# Designing a minibinder against DndE

The target was the bacterial DNA sulfur modification protein DndE, or possibly one domain of it: MIGAPVETVRVNELGKRHLSTLKRRTGIKNWNVICRWALCLSLADPSRPPVIDKGNWSNVEMSWSTFAGQYRELYALVLQARCQQDGFEGGQEVLAEQFRLHLHRGLTNLVSREETRDLKGFLGLVAS

The starting design was an 85-residue minibinder: DDEDDDDEDDEDDEDETSATNTNDEVDDTQDLLLEIREFRILRKVVRKAAREIDKGNKKFKKFFKRLIKVLVKILKSLIKRLKKQ

Here is the predicted structure of the unmutated complex.
Amino acid sequence: MIGAPVETVRVNELGKRHLSTLKRRTGIKNWNVICRWALCLSLADPSRPPVIDKGNWSNVEMSWSTFAGQYRELYALVLQARCQQDGFEGGQEVLAEQFRLHLHRGLTNLVSREETRDLKGFLGLVAS
Amino acid sequence: DDEDDDDEDDEDDEDETSATNTNDEVDDTQDLLLEIREFRILRKVVRKAAREIDKGNKKFKKFFKRLIKVLVKILKSLIKRLKKQ
Repeated sequence: MIGAPVETVRVNELGKRHLSTLKRRTGIKNWNVICRWALCLSLADPSRPPVIDKGNWSNVEMSWSTFAGQYRELYALVLQARCQQDGFEGGQEVLAEQFRLHLHRGLTNLVSREETRDLKGFLGLVAS
Repeated sequence: DDEDDDDEDDEDDEDETSATNTNDEVDDTQDLLLEIREFRILRKVVRKAAREIDKGNKKFKKFFKRLIKVLVKILKSLIKRLKKQ
């Protein structure tokens, strides 16, 4: 059984600002949906994600189960596949760090894209 | 050999005998659309990783192949649900 990369999914203050903006723009009610999309877009980006500010965690947090919903193992497995592609030899600590980096890079990328101006654009973001 | 393995699909679709669904919610359709697009991204991520990992390791080959198969099955199920809407 593949364990969760983190027990608790947290975002820093910048991540919270991006989540708030994206929720307002798209009307998507649940932050876990936006967070999953952030992870997916970051995993698809070929560059390695930059470091983040770990000393400024916001009040936005959710369990891994809330984040992943019914696909608890799937997201962990896809992250593991990306880590193997990047040449990281994985322990739990490496998976946790990579999850946090990808989540936050993904939020930054989502908020800066023209397509995330509304729900229609958001739905079209991965069509191609 | 870097070929697409989508021919391994087991078309053993279980009949979801949800006899009558009286709720026709737009949120359900939007959720399905979001999930379908999400898993298409994940499948692309896994396929790229599979092409770039050292192919001499049979365990990694099996891992990626199984993960791609799971993603394909999820996508087929979601698309089938969307078509029933």

The site was largely helical. The binder's first helix lay against target W37, C40, L43, A44, F122, L123 and V126, with binder E38 forming a salt bridge to target R36. Both binder helices met the target stretch from Y71 to Q85. All structures and binding outcomes here were computed, not measured.

## 1. D10N

Against the starting design, the D10N mutant tied on predicted affinity. This binder loop position had no steady target contact as aspartate or asparagine, so removing its charge presumably mattered little. The change was not kept.

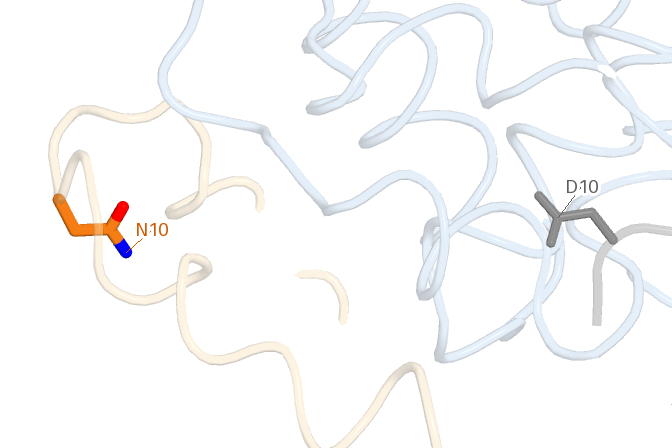
D10N, with no target residue near enough to draw and the old binder laid onto the new pose; close-ups show old side chains gray, new ones orange and target residues blue. These views use one predicted model apiece and draw its polar contacts as dashes; some don't hold up in repeat predictions, and the text doesn't count them.

## 2. Q30L+F60L

The predicted binding outcome for Q30L+F60L was a loss. Binder Q30, in the first helix, had grazed target L119 and L123, while F60, in the second, had rested on target Q84. The mutant could not be placed reliably, so contacts could not show which change was responsible. Both were set aside.

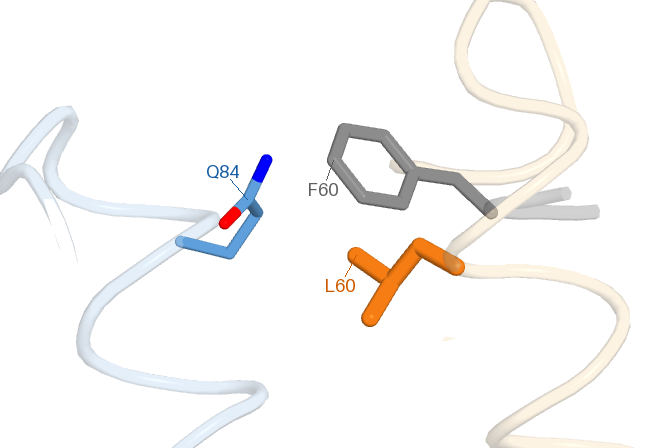
F60L beside target Q84.

## 3. L34F+E38I

Grafting L34F+E38I onto the starting design loosened its modelled grip. In the first helix, L34 had packed against target F122 and L123, and E38 had paired with target R36 and hydrogen-bonded to Y75. Phenylalanine needs more room, and isoleucine can make neither polar contact. With no trustworthy pose, neither explanation could be checked, and the pair was dropped.

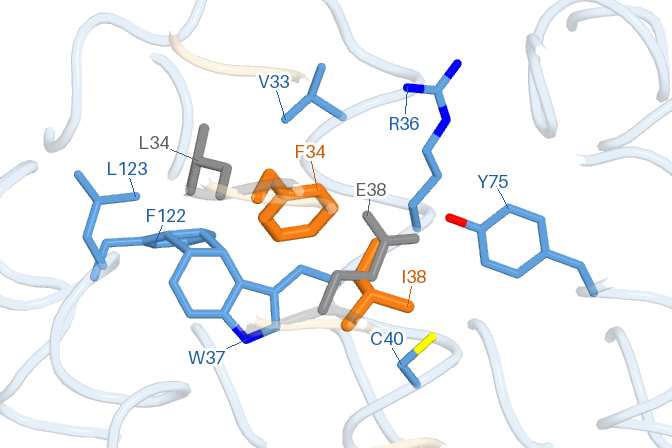
L34F and E38I among target V33, R36, W37, C40, Y75, F122 and L123.

## 4. E38D+F63I

The E38D+F63I mutant probably bound worse, according to the prediction. Aspartate kept the charge of binder E38 but offered less reach toward target R36 and Y75. Isoleucine replaced a second-helix ring that had lain on target L77 and A81. The mutant's placement was too uncertain to separate these effects, and the starting design stood.

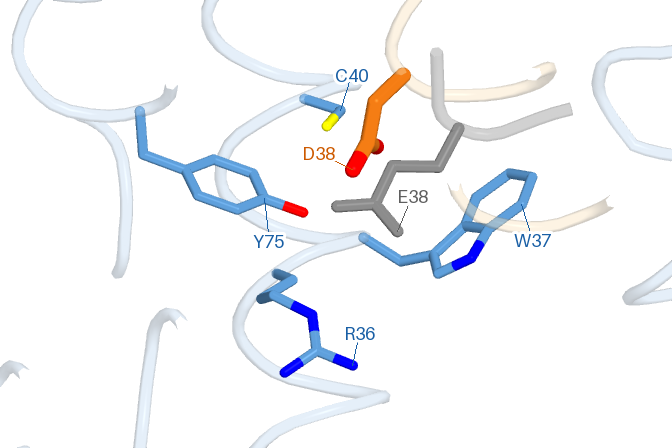
E38D, laid onto the earlier design's pose, with target R36, W37, C40 and Y75.

## 5. L67E

L67E appeared detrimental to predicted binding and was discarded. Binder L67, in the second helix, had packed against target L77 and V78. No dependable pose emerged, but the likely cost was putting a carboxylate, which prefers water, against a hydrophobic patch.

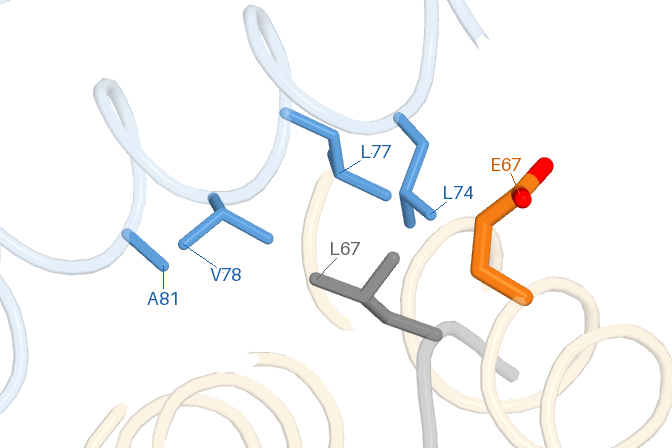
L67E near target L74, L77, V78 and A81.

## 6. D27N+L67F

The modelling suggested that D27N+L67F loosened binding. Binder D27, in the first helix, had no steady target contact at this stage, so suspicion fell on position 67. Phenylalanine is hydrophobic but may have fitted target L77 and V78 less well than leucine. The paired changes and an unresolved pose left this uncertain, and neither was kept.

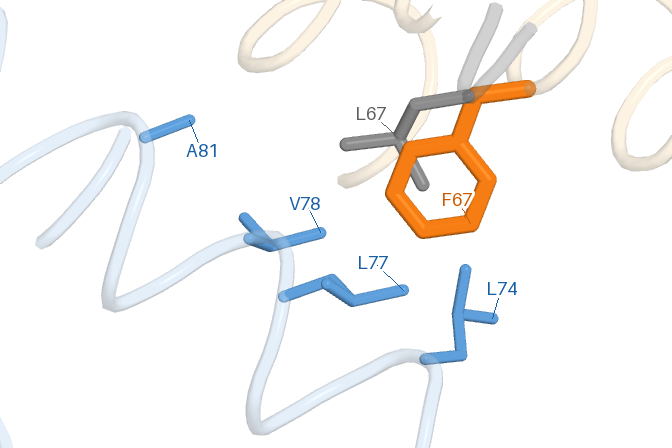
L67F near target L74, L77, V78 and A81.

## 7. D24T+R37G

Against the starting design, D24T+R37G won on predicted affinity by a large margin. Binder loop position 24 had no steady target contact before or after. In the first helix, R37 had lain against target W37, L123 and V126, whereas glycine only brushed W37 and V126.

Neighboring binder residues gained packing: Q30 on target L119, L33 on L123 and L34 on I28. Removing a long, charged side chain plausibly let the helix settle onto this hydrophobic surface, despite glycine's usual cost to helix stability. Neither change was tested alone. The pair became the best design so far.

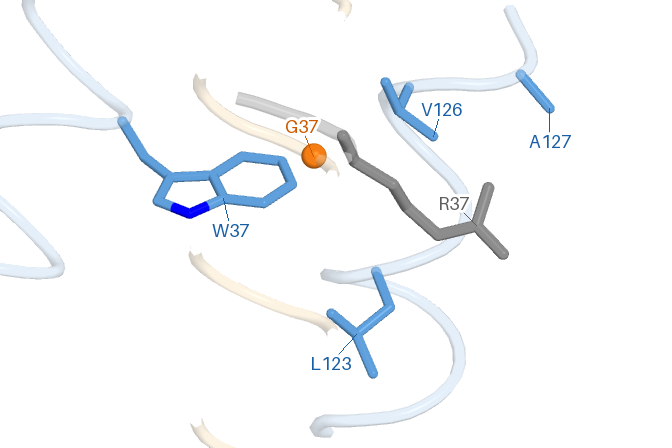
R37G facing target W37, L123, V126 and A127.

## 8. E38K+F39L

For E38K+F39L, the computed outcome was a large loss against the best design so far. Lysine at binder position 38 gave up the hydrogen bond to target Y75 and replaced the salt bridge to R36 with a like charge close by. Next door, L39 only skimmed target Y71 and L74, where phenylalanine had packed. Repulsion seemed the likelier culprit, and the mutant was rejected.

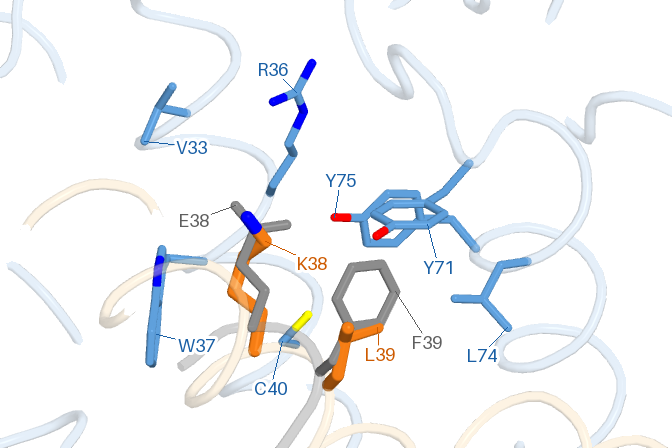
E38K and F39L with target V33, R36, W37, C40, Y71, L74 and Y75.

## 9. F39L+F63V

Adding F39L+F63V to the best design so far improved its predicted grip. Binder L39 kept the packing on target Y71 but not L74, and V63 made only glancing contact with target L77, where the ring had packed. Binder K44 gained a hydrogen bond to the backbone of target V126, while binder V45 and V46 left target V78 and binder I74 left target Y71.

These contacts did not clearly explain the gain, though smaller side chains may have allowed better seating. Both changes were carried forward. Leucine's presence here also strengthened the case against E38K in mutant 8.

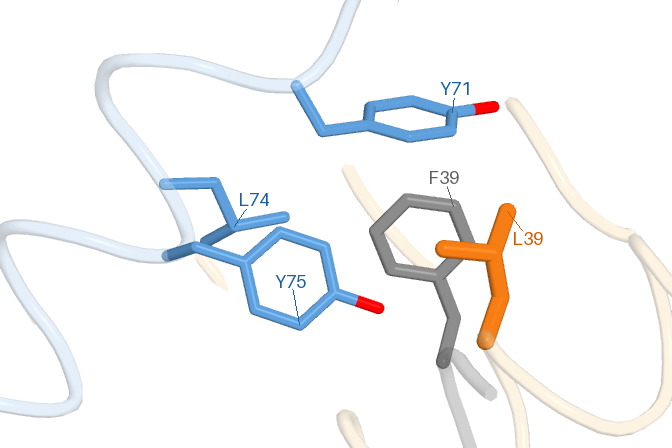
F39L beside target Y71, L74 and Y75.

## 10. T29I+R40K

The T29I+R40K mutant was predicted to bind about as well as the best design so far. Both positions lay in the binder's first helix. Residue 29 had no lasting target contact in either form, and K40 packed on target V126 as arginine had, suggesting that either long basic side chain would serve. Neither change was adopted.

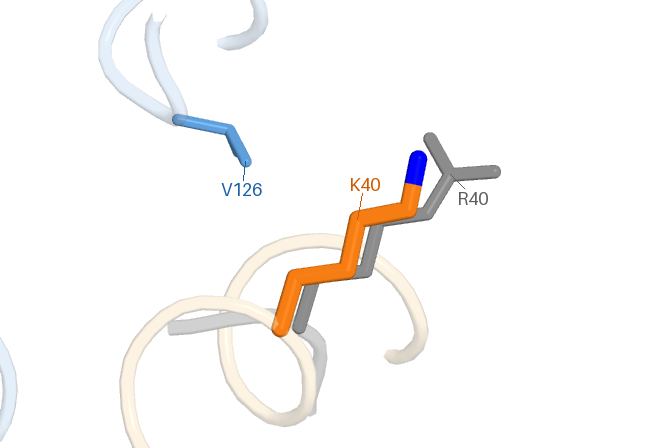
R40K against target V126.

## 11. E38A

E38A appeared inconsequential for predicted binding. Alanine lost the salt bridge to target R36 and the hydrogen bond to Y75, keeping only packing on W37. Meanwhile, binder V46 regained target V78 and binder I74 regained target Y71.

The salt bridge was therefore dispensable in this design, perhaps because packing compensated or because polar contacts must repay the cost of shedding water. Its loss alone was thus a doubtful explanation for mutants 3, 4 and 8. Glutamate stayed.

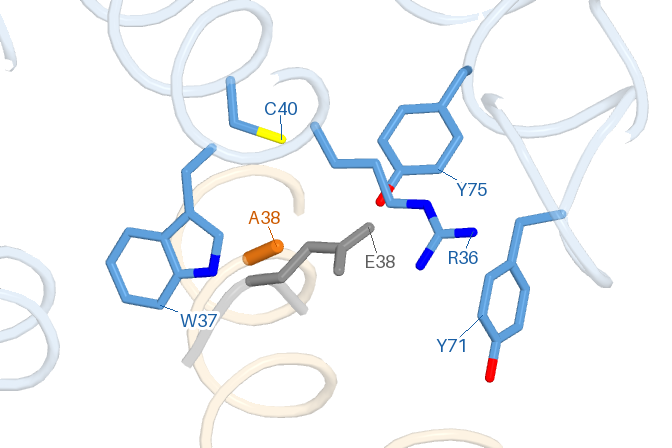
E38A with target R36, W37, C40, Y71 and Y75.

## 12. L34F+E52L

The modelled complex suggested that L34F+E52L weakened binding relative to the best design so far. Binder F34 kept leucine's contacts with target I28, V33, W37, F122 and L123 and added L119. Further along the helix, L52 packed on target Q85, which glutamate had hardly reached.

However, the pose shifted. Binder V45 and L67 gained target V78 and binder R66 gained L77, but binder Q30 lost target L119, L39 lost Y71, and K44 lost its bond to V126. The larger ring may have displaced the helix, although it was not tested alone. The pair was dropped.

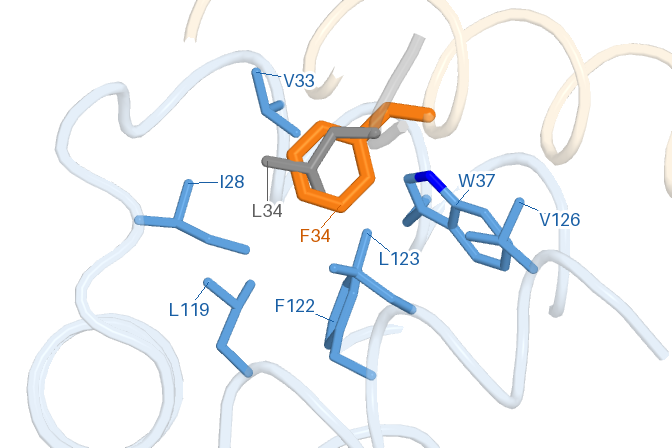
L34F among target I28, V33, W37, L119, F122, L123 and V126.

## 13. D27W+E35Y

Against the best design so far, D27W+E35Y lost on predicted affinity. By now binder D27 formed a salt bridge with target K29, and E35 hydrogen-bonded to target Q70 and Y71. Tryptophan merely grazed Q70, while tyrosine kept the packing on Y71 without the hydrogen bonds.

The binder moved, gaining contacts with target A44 and Q85 but losing others with Y71, Y75 and V126. These polar partners seemed better served by acidic side chains than by rings, so far as a paired test could show. Neither change was kept.

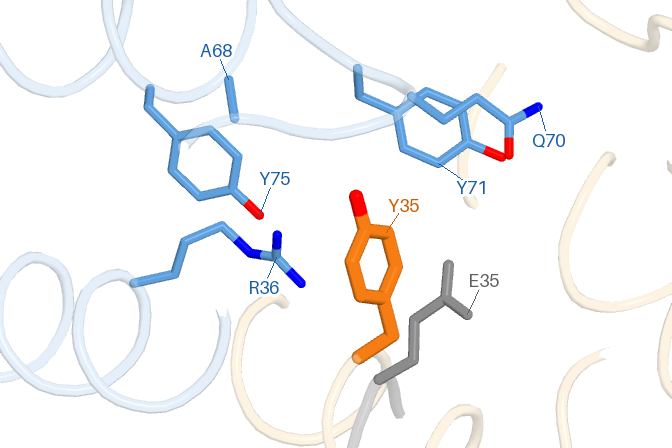
E35Y near target R36, A68, Q70, Y71 and Y75.

## 14. L34W+I41F

The predicted outcome for L34W+I41F was a large loss against the best design so far. Binder L34 had nestled among target I28, V33, W37, F122 and L123, and binder I41 had packed on target W37, C40, L41 and V126. Enlarging both probably overcrowded the first helix's contact face, although no reliable pose was available to confirm it. Both were rejected.

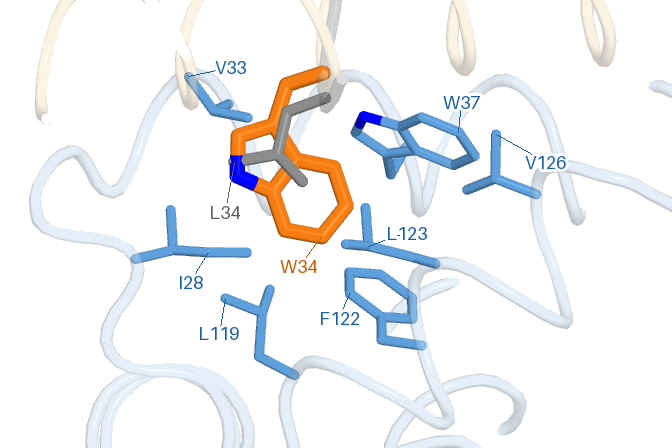
L34W among target I28, V33, W37, L119, F122, L123 and V126.

## 15. V46I+E52D

Grafting V46I+E52D onto the best design so far left its modelled grip about the same. In the first helix, I46 turned a faint touch on target V78 into packing, while D52 remained as marginal to target Q85 as glutamate had been. The added packing brought no evident benefit, and the pair was not retained.

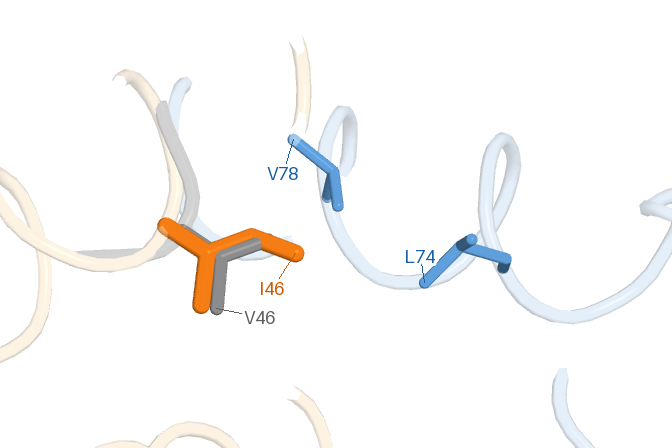
V46I beside target L74 and V78.

## 16. V45I

The V45I mutant probably bound better than the best design so far, by prediction. Binder V45, in the first helix, had packed on target L43 and A44. Isoleucine kept both and also reached C40 and V78, suggesting that its extra carbon filled spare hydrophobic space. The pose adjusted, with binder F60 gaining target Q80 and binder L67 leaving target L77. V45I was carried forward.

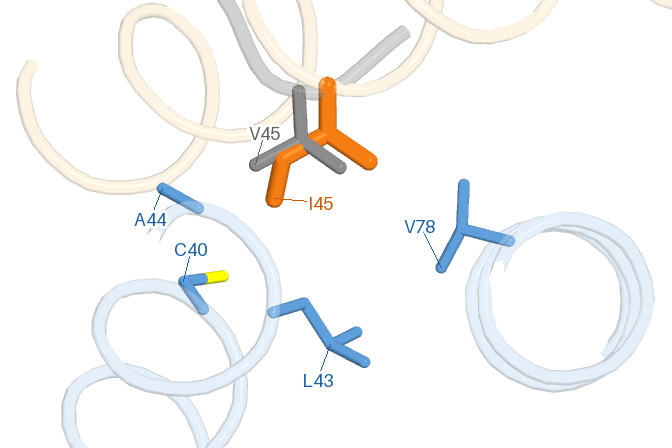
V45I among target C40, L43, A44 and V78.

## 17. F60L+F64Y

F60L+F64Y appeared beneficial to predicted binding relative to the best design so far. In the second helix, L60 kept contact with target A81 and Q84 and traded Q80 for Q85. Binder F64 had packed on target L77, V78 and A81. Tyrosine instead packed on A81 and Q85, and hydrogen-bonded to Q85 and the backbone of A81 and R82.

As the pose shifted, binder V63 and L67 settled on target L77, and L67 on V78. Packing was lost between binder E38 and target Y75, I41 and L41, and I45 and V78. Tyrosine's added hydroxyl offered a plausible explanation for the gain, especially as F60L had also been in the weaker mutant 2, but neither change was isolated. Both were kept.

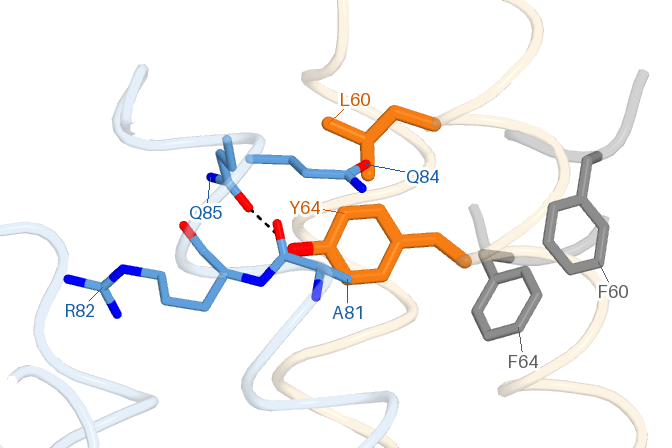
F60L and F64Y with target A81, R82, Q84 and Q85, the old binder laid onto the new pose.

## The final design and what DndE wants

The best design overall carried D24T+R37G+F39L+V45I+F60L+F63V+F64Y. It was predicted to bind far better than the start, with a confidently modelled interface.

Its sequence was: DDEDDDDEDDEDDEDETSATNTNTEVDDTQDLLLEIGELRILRKIVRKAAREIDKGNKKLKKVYKRLIKVLVKILKSLIKRLKKQ

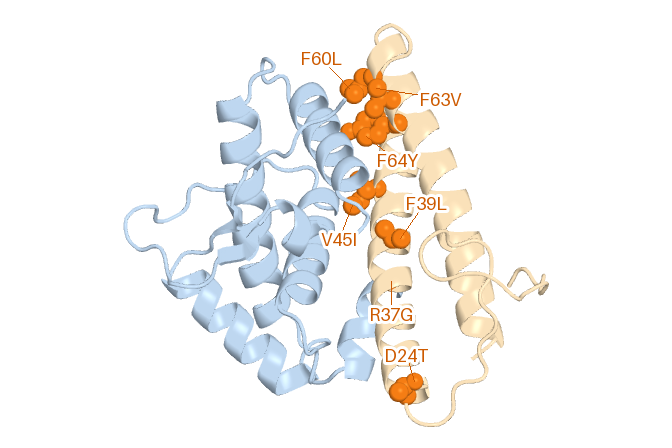
The whole final complex, with the target pale blue, the binder pale orange and side chains that differ from the start as orange spheres.

The predictions favored a closely fitted aliphatic face on the binder's first helix: L34 against target W37, F122 and L123, I41 against W37, C40 and V126, and I45 against C40, L43 and A44. Glycine at binder position 37 and leucine at 39 belonged to favored pairs. On the second helix, the predictions favored L67 and the smaller V63 over target L77, with L60 and a hydrogen-bonding Y64 near target A81 and Q85.

Around this core, they favored keeping binder D27 opposite target K29 and E35 beside target Q70 and Y71. Binder position 38 accepted glutamate or alanine, but a positive charge there, next to target R36, looked best avoided. So did a negative charge at binder position 67 and, on the evidence of paired changes, aromatic rings at 34, 41 and 67.